The binder covered a largely helical surface of a DUF3887 domain-containing protein from Bacteroidaceae, where acidic side chains lay beside a hydrophobic patch.

Target sequence: MKQMMLLICCLLPIFSSCSSDESSTANFTVRYQEHSPWTIDPAIVETILEYQDQQQLINNSIPITIDHAELTDEDLRDMAMQAAGQAFQNMEKYDYNQVIRDAGLSVSEPVTLTISYQVGLIGNWGDDFISYVSFPLKINLQ

Starting binder, a nanobody: QVQLVESGGGLVQPGRSLRLSCAASGYTISGRIMAWYRQAPGKQRELVASIFRSGLTKYADSVKGRFTISRDNGKNTVYLQMNSLKPEDTAVYYCNVPFRDYWGQGTQVTVSS

The predicted pose of the binder on its target:
């Protein structure tokens, strides 16, 4: 049965039964959204973000591929979740206390810095950002 | 290939001023953290000044009030204005891209009467 269907597919150019491995890729960008506490030295937040940028953890393209051609909004949200998970896993590999110390910075007392990121798509002309999901990274600074 | 070229060093008397320049190529400094370090003979390299994306600046205690870091994004260049120079400021001065191993050859500053 399958062998005959393959032969028929190859001989009939109008057939729709031949499998095609259609897939779609969306290139997600992770970018800074906000942080808390707002009272933290802004140099600390800037230092962490600059480090993340230079490690290609933010403001960089994260390709996500799924195995069908038409992308719904639900598909895009699920793909953005996957990109967020990858970004979070890569972000938590780094020692951010060492990052700020290397920049000559410190905190006067222990604090949990929470940085929130949004994950989305940049429009065709580079002037729009469509956010699908957000995620936090918590950093215990000492 | 990233290249950082420091210039503006020299021999000056105590109390005088110098302005160092760091021209970057192969790397865009706009929106980035940039820093100056110095290394005196027999000492480890030490952070002198940093300039942040926001324009915020930070300084080592030993140079606060005397040194000013700045940049010109149009020239892709970072500056260090050094006023009221002291003999203990004698060192080779380097600019650096924080979190990357990008260093220039440095420029010698000697403060001596």
């Amino acid at each position: 049965m399958k062998q005959m269907m393959l032969l028929i597919c190859c001989l009939l150019p109008i057939f729709s039964s031949c499998s095609s491995d259609e897939s779609s890729t969306a290139n997600f960008t992770v970018r800074y959204q906000e942080h808390s506490p707002w009272t933290i030295d802004p140099a600390i937040v800037e230092t962490i973000l600059e480090y993340q940028d230079q490690q290609q953890l933010i403001n960089n393209s994260i390709p996500i591929t799924i195995d069908h051609a038409e992308l719904t909004d639900e598909d895009l949200r699920d793909m953005a979740m996957q990109a967020a998970g990858q970004a979070f896993q890569n972000m938590e590999k780094y020692d951010y206390n060492q990052v700020i110390r290397d920049a000559g910075l410190s905190v006067s007392e222990p604090v949990t810095l929470t940085i929130s990121y949004q994950v989305g798509l940049i429009g065709n002309w580079g002037d729009d950002f469509i956010s699908y999901v957000s995620f936090p990274l918590k950093i215990n600074l000492q | 290939q990233v290249q950082l070229v420091e210039s503006g060093g020299g021999l000056v008397q105590p109390g005088r001023s110098l302005r160092l320049s760091c021209a970057a190529s192969g790397y865009t400094i706009s929106g980035r953290i940039m820093a100056w370090y110095r290394q005196a003979p027999g000492k480890q390299r030490e952070l002198v000044a940093s300039i942040f994306r926001s324009g915020l600046t930070k300084y080592a205690d030993s140079v606060k009030g005397r040194f000013t870091i700045s940049r010109d994004n149009g020239k892709n260049t970072v500056y260090l204005q050094m006023n009221s120079l002291k003999p203990e400021d004698t060192a080779v001065y380097y600019c650096n891209v924080p979190f990357r191993d990008y260093w220039g050859q440095g420029t010698q500053v000697t403060v001596s009467s």

Residues are numbered sequentially along each chain, not by an antibody scheme. Every structure and every gain or loss described here was computed rather than measured.

In the starting binder, CDR1 faced the target's Glu50 and Asp53, while CDR2 lay over its Asp41, Ala43, Glu46 and Leu105. CDR3 set Phe99 against the target's Thr47, Glu50, Tyr51 and Val99. Each trial edited the best design so far, called the template.

## Trial 1: G31K/F52R

With G31K/F52R, the complex was predicted to be less stable. The binder's Gly31, in CDR1, had no steady contact, but Phe52, in CDR2, had rested against the target's Ala43, Glu46 and Leu105. The variant could not be placed reliably. A charge may have suited that partly nonpolar site poorly, though neither edit was tested alone. Both were dropped.

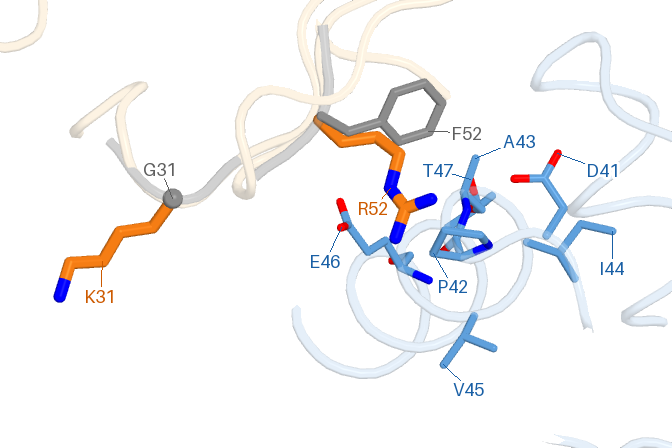
G31K/F52R laid onto the template's pose, with old side chains gray, new ones orange and target residues Asp41 to Thr47 blue. The close-ups each come from a single predicted structure, whose polar contacts are dashed; the description keeps to bonds found in a majority of the models.

## Trial 2: P98M

For P98M, predicted binding was much higher. In CDR3, Pro98 had only grazed the target's Gln54, whereas Met98 lay against its Ala103. The binder's Phe99 also gained contact with target Gln54, and its Arg100 a salt bridge to target Asp53. The flexible, nonpolar methionine probably reached surface that proline could not, and may have let the loop settle differently. This variant became the template.

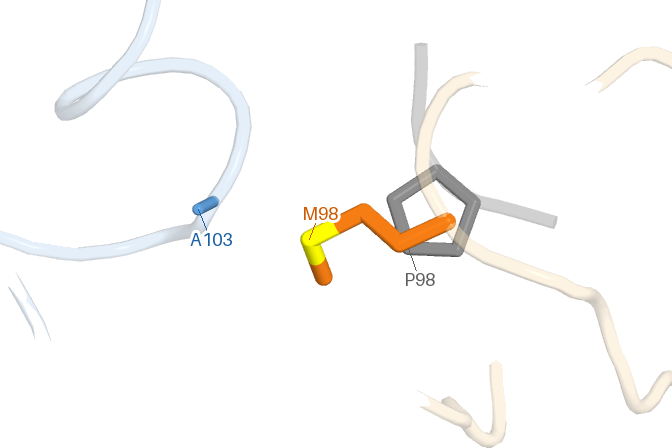
P98M beside the target's Ala103.

## Trial 3: G31N/I33V

When the binder took on G31N/I33V, its modelled engagement was impaired. In CDR1, Asn31 brushed the target's Glu50 as glycine had, and Val33 leaned on it as isoleucine had. These contacts did not explain the decline, and the template stayed unchanged.

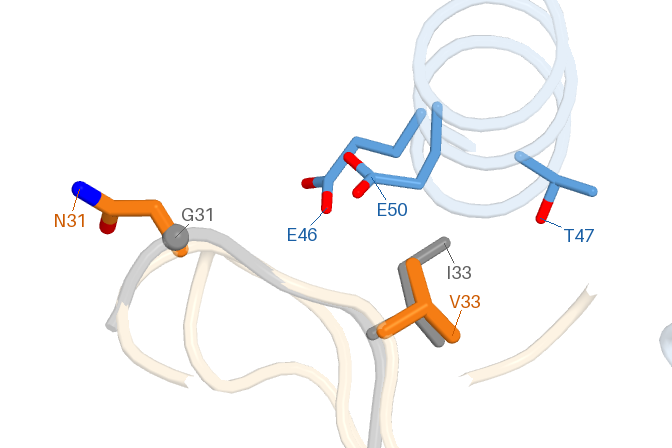
G31N/I33V near the target's Glu46, Thr47 and Glu50.

## Trial 4: R32F/F52S

Applied to the template, R32F/F52S was predicted to be highly detrimental. Arg32, in CDR1, had formed salt bridges with the target's Glu50 and Asp53, and the binder's Phe52 had covered target Ala43 and Glu46. No dependable arrangement emerged for the variant. Phenylalanine cannot form salt bridges and serine offers little packing surface, so either edit could have been responsible. Neither was kept.

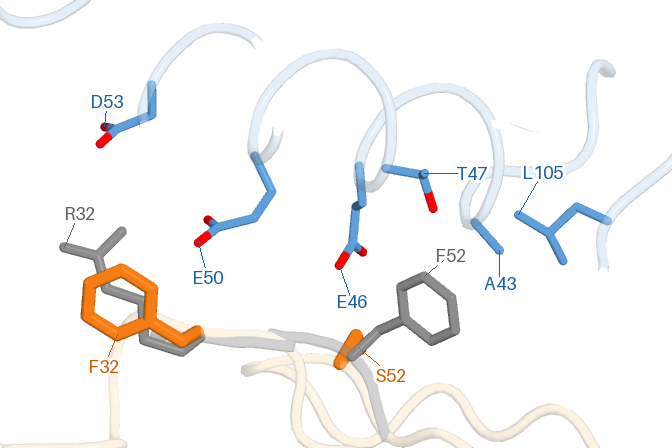
R32F/F52S laid onto the template's pose, near the target's Ala43, Glu46, Glu50 and Asp53.

## Trial 5: S54F/L56K

Computationally, the binder carrying S54F/L56K bound far less favorably than the template. In CDR2, Ser54 had made backbone and side-chain hydrogen bonds to the target's Glu46, while Leu56 had touched its Pro42 and Ala43. The variant's placement was uncertain. Losing the hydroxyl, bringing a charge to a nonpolar spot, or both may have mattered. The pair was discarded.

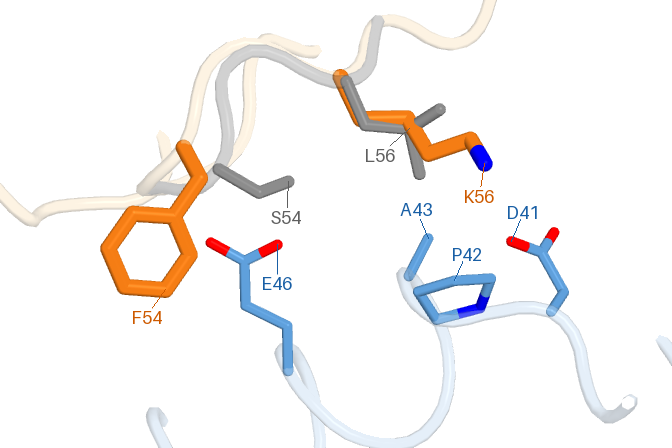
S54F/L56K with the target's Asp41, Pro42, Ala43 and Glu46.

## Trial 6: S54R

Once S54R was introduced, the predicted interaction weakened, so serine stayed. The binder's Arg54 hardly reached the target's Glu46, and serine's hydrogen bonds were gone, as was the salt bridge from binder Arg100 to target Asp53. An opposite charge was apparently no substitute for a short, well-placed hydrogen bond donor.

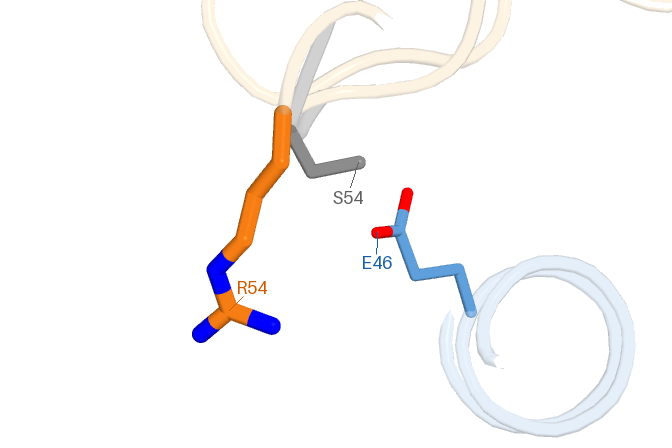
S54R beside the target's Glu46.

## Trial 7: I33V/R100S

With I33V/R100S, the complex was expected to be more stable. The binder's Val33 kept isoleucine's packing on target Glu50 and added a backbone hydrogen bond to it. In CDR3, Arg100 had paired with the target's Glu50 and Asp53 and lain against its Gln54, whereas Ser100 only skimmed Gln54. Meanwhile the binder's Tyr27 gained a hydrogen bond to that glutamine, and its Arg32 gained packing on target Glu50. The smaller side chains may have let CDR1 sit closer, outweighing the lost salt bridges. Both edits entered the template.

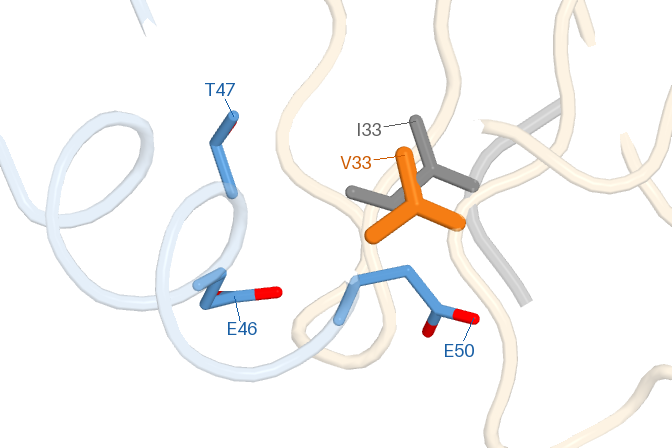
I33V with the target's Glu46, Thr47 and Glu50.

## Trial 8: R53L/L56G

For R53L/L56G, computed binding was much lower. In CDR2, Arg53 had made a backbone hydrogen bond to the target's Glu46, and Leu56 had covered its Ala43. The variant had no trustworthy bound position. Glycine removed a packing side chain and may have loosened the loop, while leucine removed a positive charge near an acidic surface. Their effects could not be separated, and both were dropped.

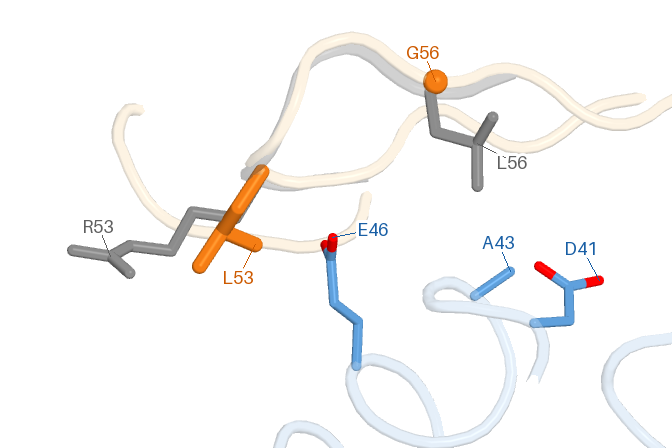
R53L/L56G laid onto the template's pose, near the target's Asp41, Ala43 and Glu46.

## Trial 9: R32N

When the binder took on R32N, its predicted engagement was severely impaired. Its Arg32 had lain along the target's Glu50 and formed salt bridges with both that residue and Asp53. With asparagine, the complex could not be modelled reliably. This single edit suggested that a short, neutral amide could not replace arginine's reach and charge. Arginine remained.

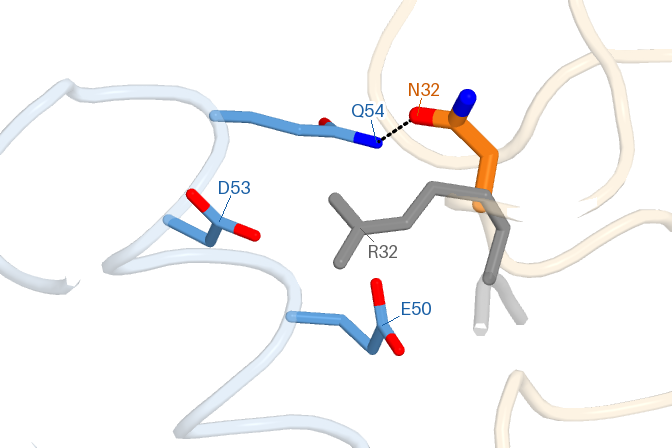
R32N with the target's Glu50, Asp53 and Gln54.

## Trial 10: S100R

Applied alone, S100R was predicted to be strongly detrimental. The binder's Ser100 had scarcely met the target's Gln54, yet restoring arginine left no convincing placement. This pointed to serine as a contributor in trial 7, perhaps by leaving room for CDR1. Earlier designs had accommodated Arg100, however, so the contacts did not explain the size of the loss. Serine was retained.

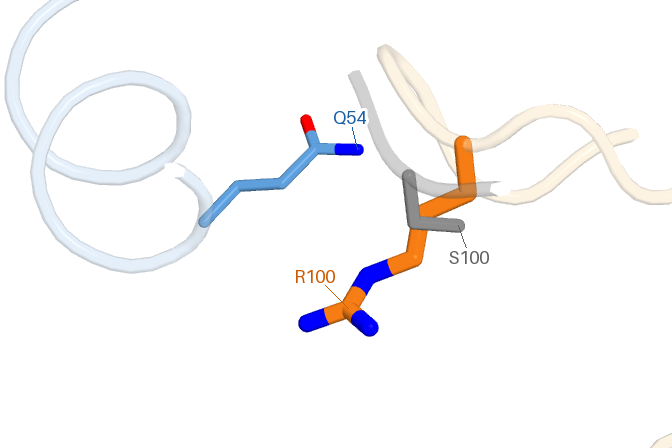
S100R beside the target's Gln54.

## Trial 11: F52N/F99Q

Computationally, the binder carrying F52N/F99Q bound much less favorably. Its Phe52 had covered the target's Ala43 and Glu46, and its Phe99 had nestled among target Thr47, Glu50, Tyr51, Gln54 and Val99. The new contacts could not be established. Exchanging both rings for polar amides probably sacrificed packing, although the cost of each was unknown. The template kept both rings.

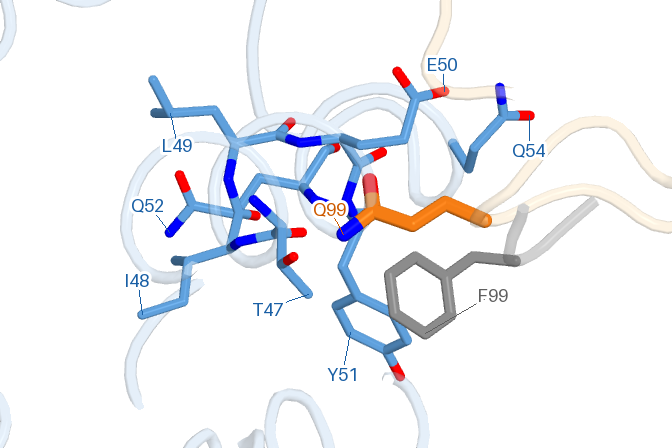
F99Q laid onto the template's pose, near the target's Thr47, Glu50, Tyr51 and Gln54.

## Trial 12: F52Y/L56I

Once F52Y/L56I was introduced, the modelled interaction strengthened. The binder's Tyr52 preserved the ring's contacts with target Ala43 and Glu46, and added packing and a hydrogen bond to target Thr47. Its Ile56 rested on the target's Pro42, whereas leucine had rested on Ala43. Tyrosine plausibly suited a site offering both packing surface and a hydroxyl partner, but the gain belonged to the pair. Both were carried forward.

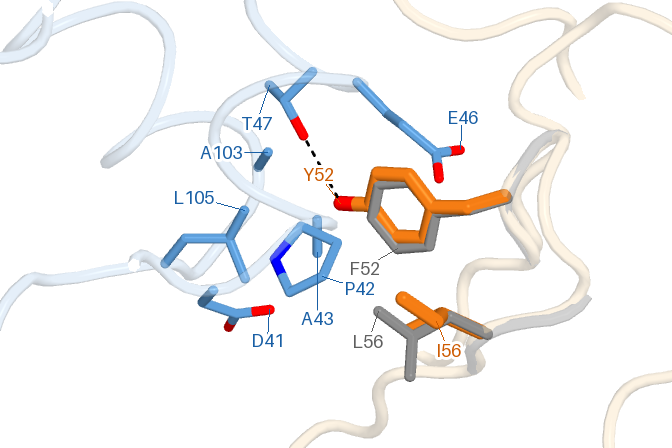
F52Y/L56I with target residues including Pro42, Ala43, Glu46 and Thr47.

## Trial 13: V33H/I56K

With V33H/I56K, the complex was predicted to be far less stable. The binder's Val33 had held target Glu50 through packing and a backbone hydrogen bond, and its Ile56 had met target Pro42. The variant's position was unresolved. Histidine may have crowded the helix, and lysine may again have suited a nonpolar contact poorly. Neither was adopted.

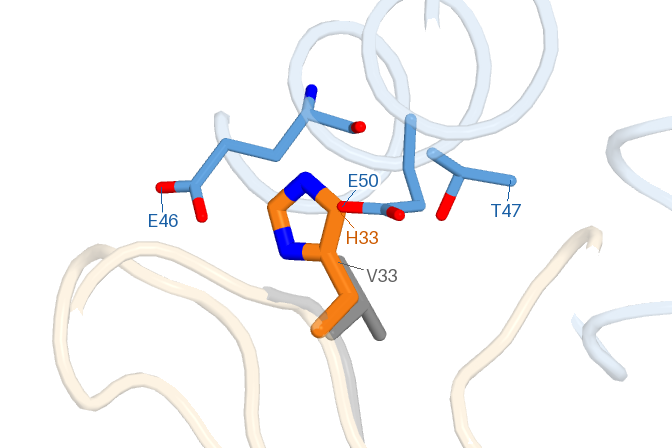
V33H laid onto the template's pose, near the target's Glu46, Thr47 and Glu50.

## Trial 14: V33I/S100R

For V33I/S100R, predicted binding was lower. The binder's Ile33 still touched target Glu50 but lacked valine's backbone hydrogen bond. Unlike serine, its Arg100 formed a salt bridge with that glutamate and pressed against target Gln54, which lost its hydrogen bond to binder Tyr27. This roughly reversed trial 7, suggesting that the CDR1 hydrogen bonds were worth more than the added charge pair. The template stood.

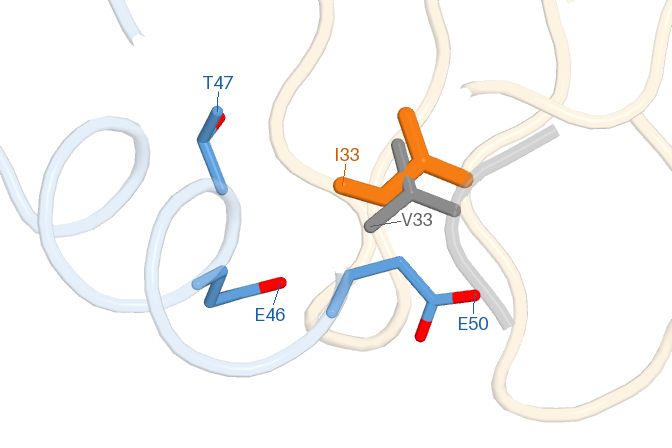
V33I with the target's Glu46, Thr47 and Glu50.

## Trial 15: G31N/S100L

When the binder took on G31N/S100L, its computed engagement was impaired. Like their predecessors, its Asn31 and Leu100 only brushed the target's Glu50 and Gln54, respectively. Binder Val33 gained packing on target Glu46, but binder Tyr27 and Phe99 both lost their contacts with target Gln54. Bulk at position 100 may have disturbed them, though G31N had also featured in an earlier decline. Both edits were set aside.

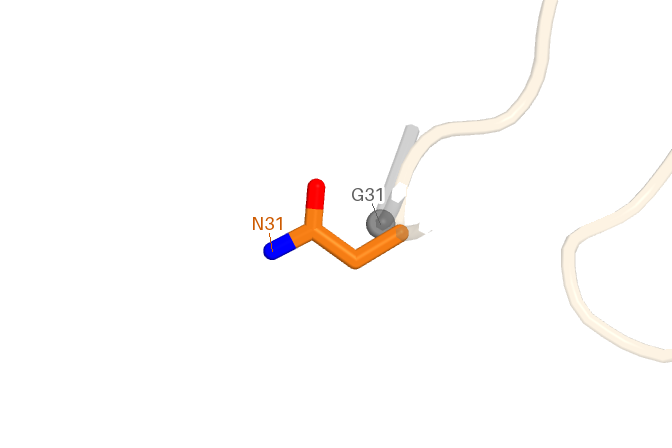
G31N on the binder, with no target residue close enough to be drawn.

## Trial 16: Y52L

Applied to the template, Y52L was predicted to be very detrimental. The binder's Tyr52 had spanned the target's Ala43, Glu46 and Thr47, hydrogen bonding to the last, and leucine gave no reliable complex. Hydrophobicity alone seemed insufficient. Since phenylalanine had also fitted here, the flat ring probably mattered, and tyrosine stayed.

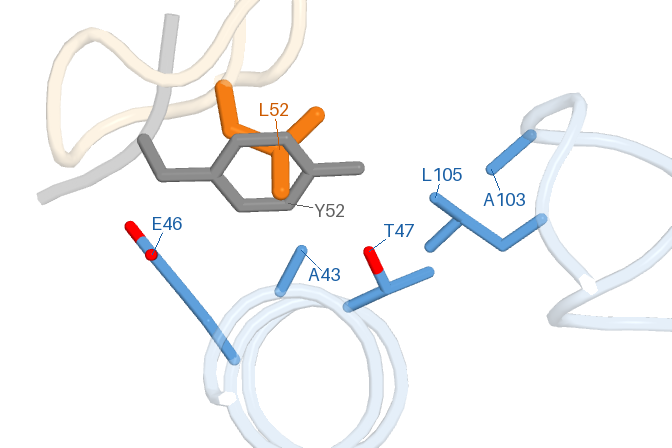
Y52L with the target's Ala43, Glu46, Thr47, Ala103 and Leu105.

## Trial 17: R32E/Y52E

Computationally, the binder carrying R32E/Y52E bound far less favorably than the template. The edits removed the arginine that had paired with the target's Glu50 and Asp53, and the ring that had covered its Ala43, Glu46 and Thr47. No clear binding mode emerged. The new carboxylates probably added repulsion from this acidic helix to the lost contacts, and they were not kept.

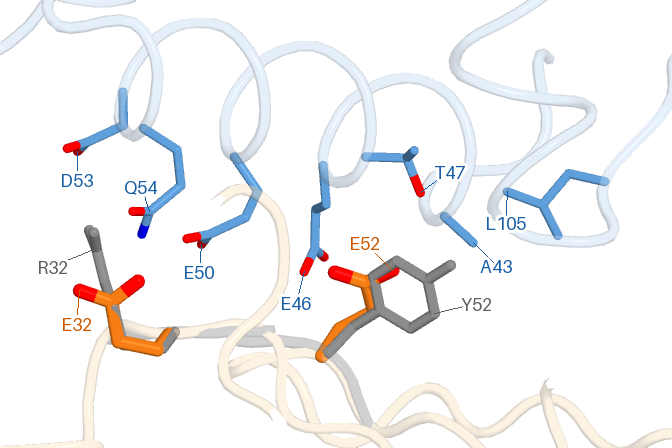
R32E/Y52E laid onto the template's pose, near the target's Glu46, Thr47, Glu50 and Asp53.

## The final design and the target's preferences

The best design came from trial 12. It carried I33V/F52Y/L56I/P98M/R100S and was predicted to bind far better than the starting nanobody.

Final sequence: QVQLVESGGGLVQPGRSLRLSCAASGYTISGRVMAWYRQAPGKQRELVASIYRSGITKYADSVKGRFTISRDNGKNTVYLQMNSLKPEDTAVYYCNVMFSDYWGQGTQVTVSS

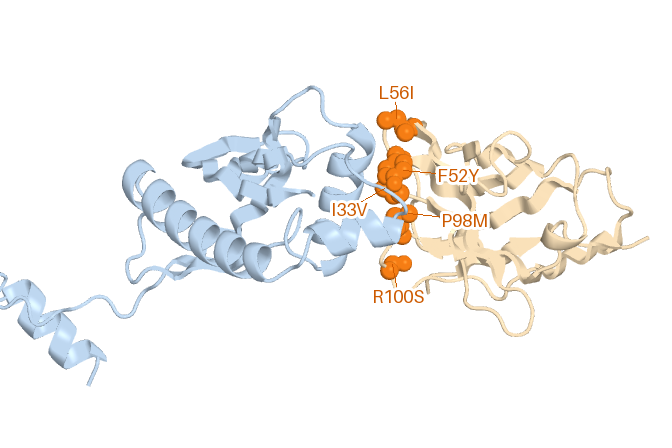
The whole final complex, with the target pale blue, the binder pale orange and side chains that differ from the start as orange spheres.

Along the acidic helix, the predictions favored precisely placed polar partners: binder Arg32 for the target's Glu50 and Asp53, and a small donor, Ser54, for its Glu46. For packing, they favored an aromatic ring at binder position 52, with tyrosine also bonding to target Thr47, and methionine at 98 to reach target Ala103. Paired edits gave less direct support for a compact valine at binder position 33, a branched hydrophobic residue at 56 and phenylalanine at 99. The binder's Lys58, against target Asp41 and Leu105, and its framework Leu47, against target Ala103, were never tested.

The predictions also favored a small side chain at binder position 100, where serine accompanied the hydrogen bond from binder Tyr27 to target Gln54. They disfavored bulk at binder positions 54 and 100, loss of the ring at 52 or the arginine at 32, and acidic residues at those two sites together. Although the surface was acidic, every trial that introduced lysine or arginine lowered predicted binding, so positive charge appeared useful only where the geometry suited it.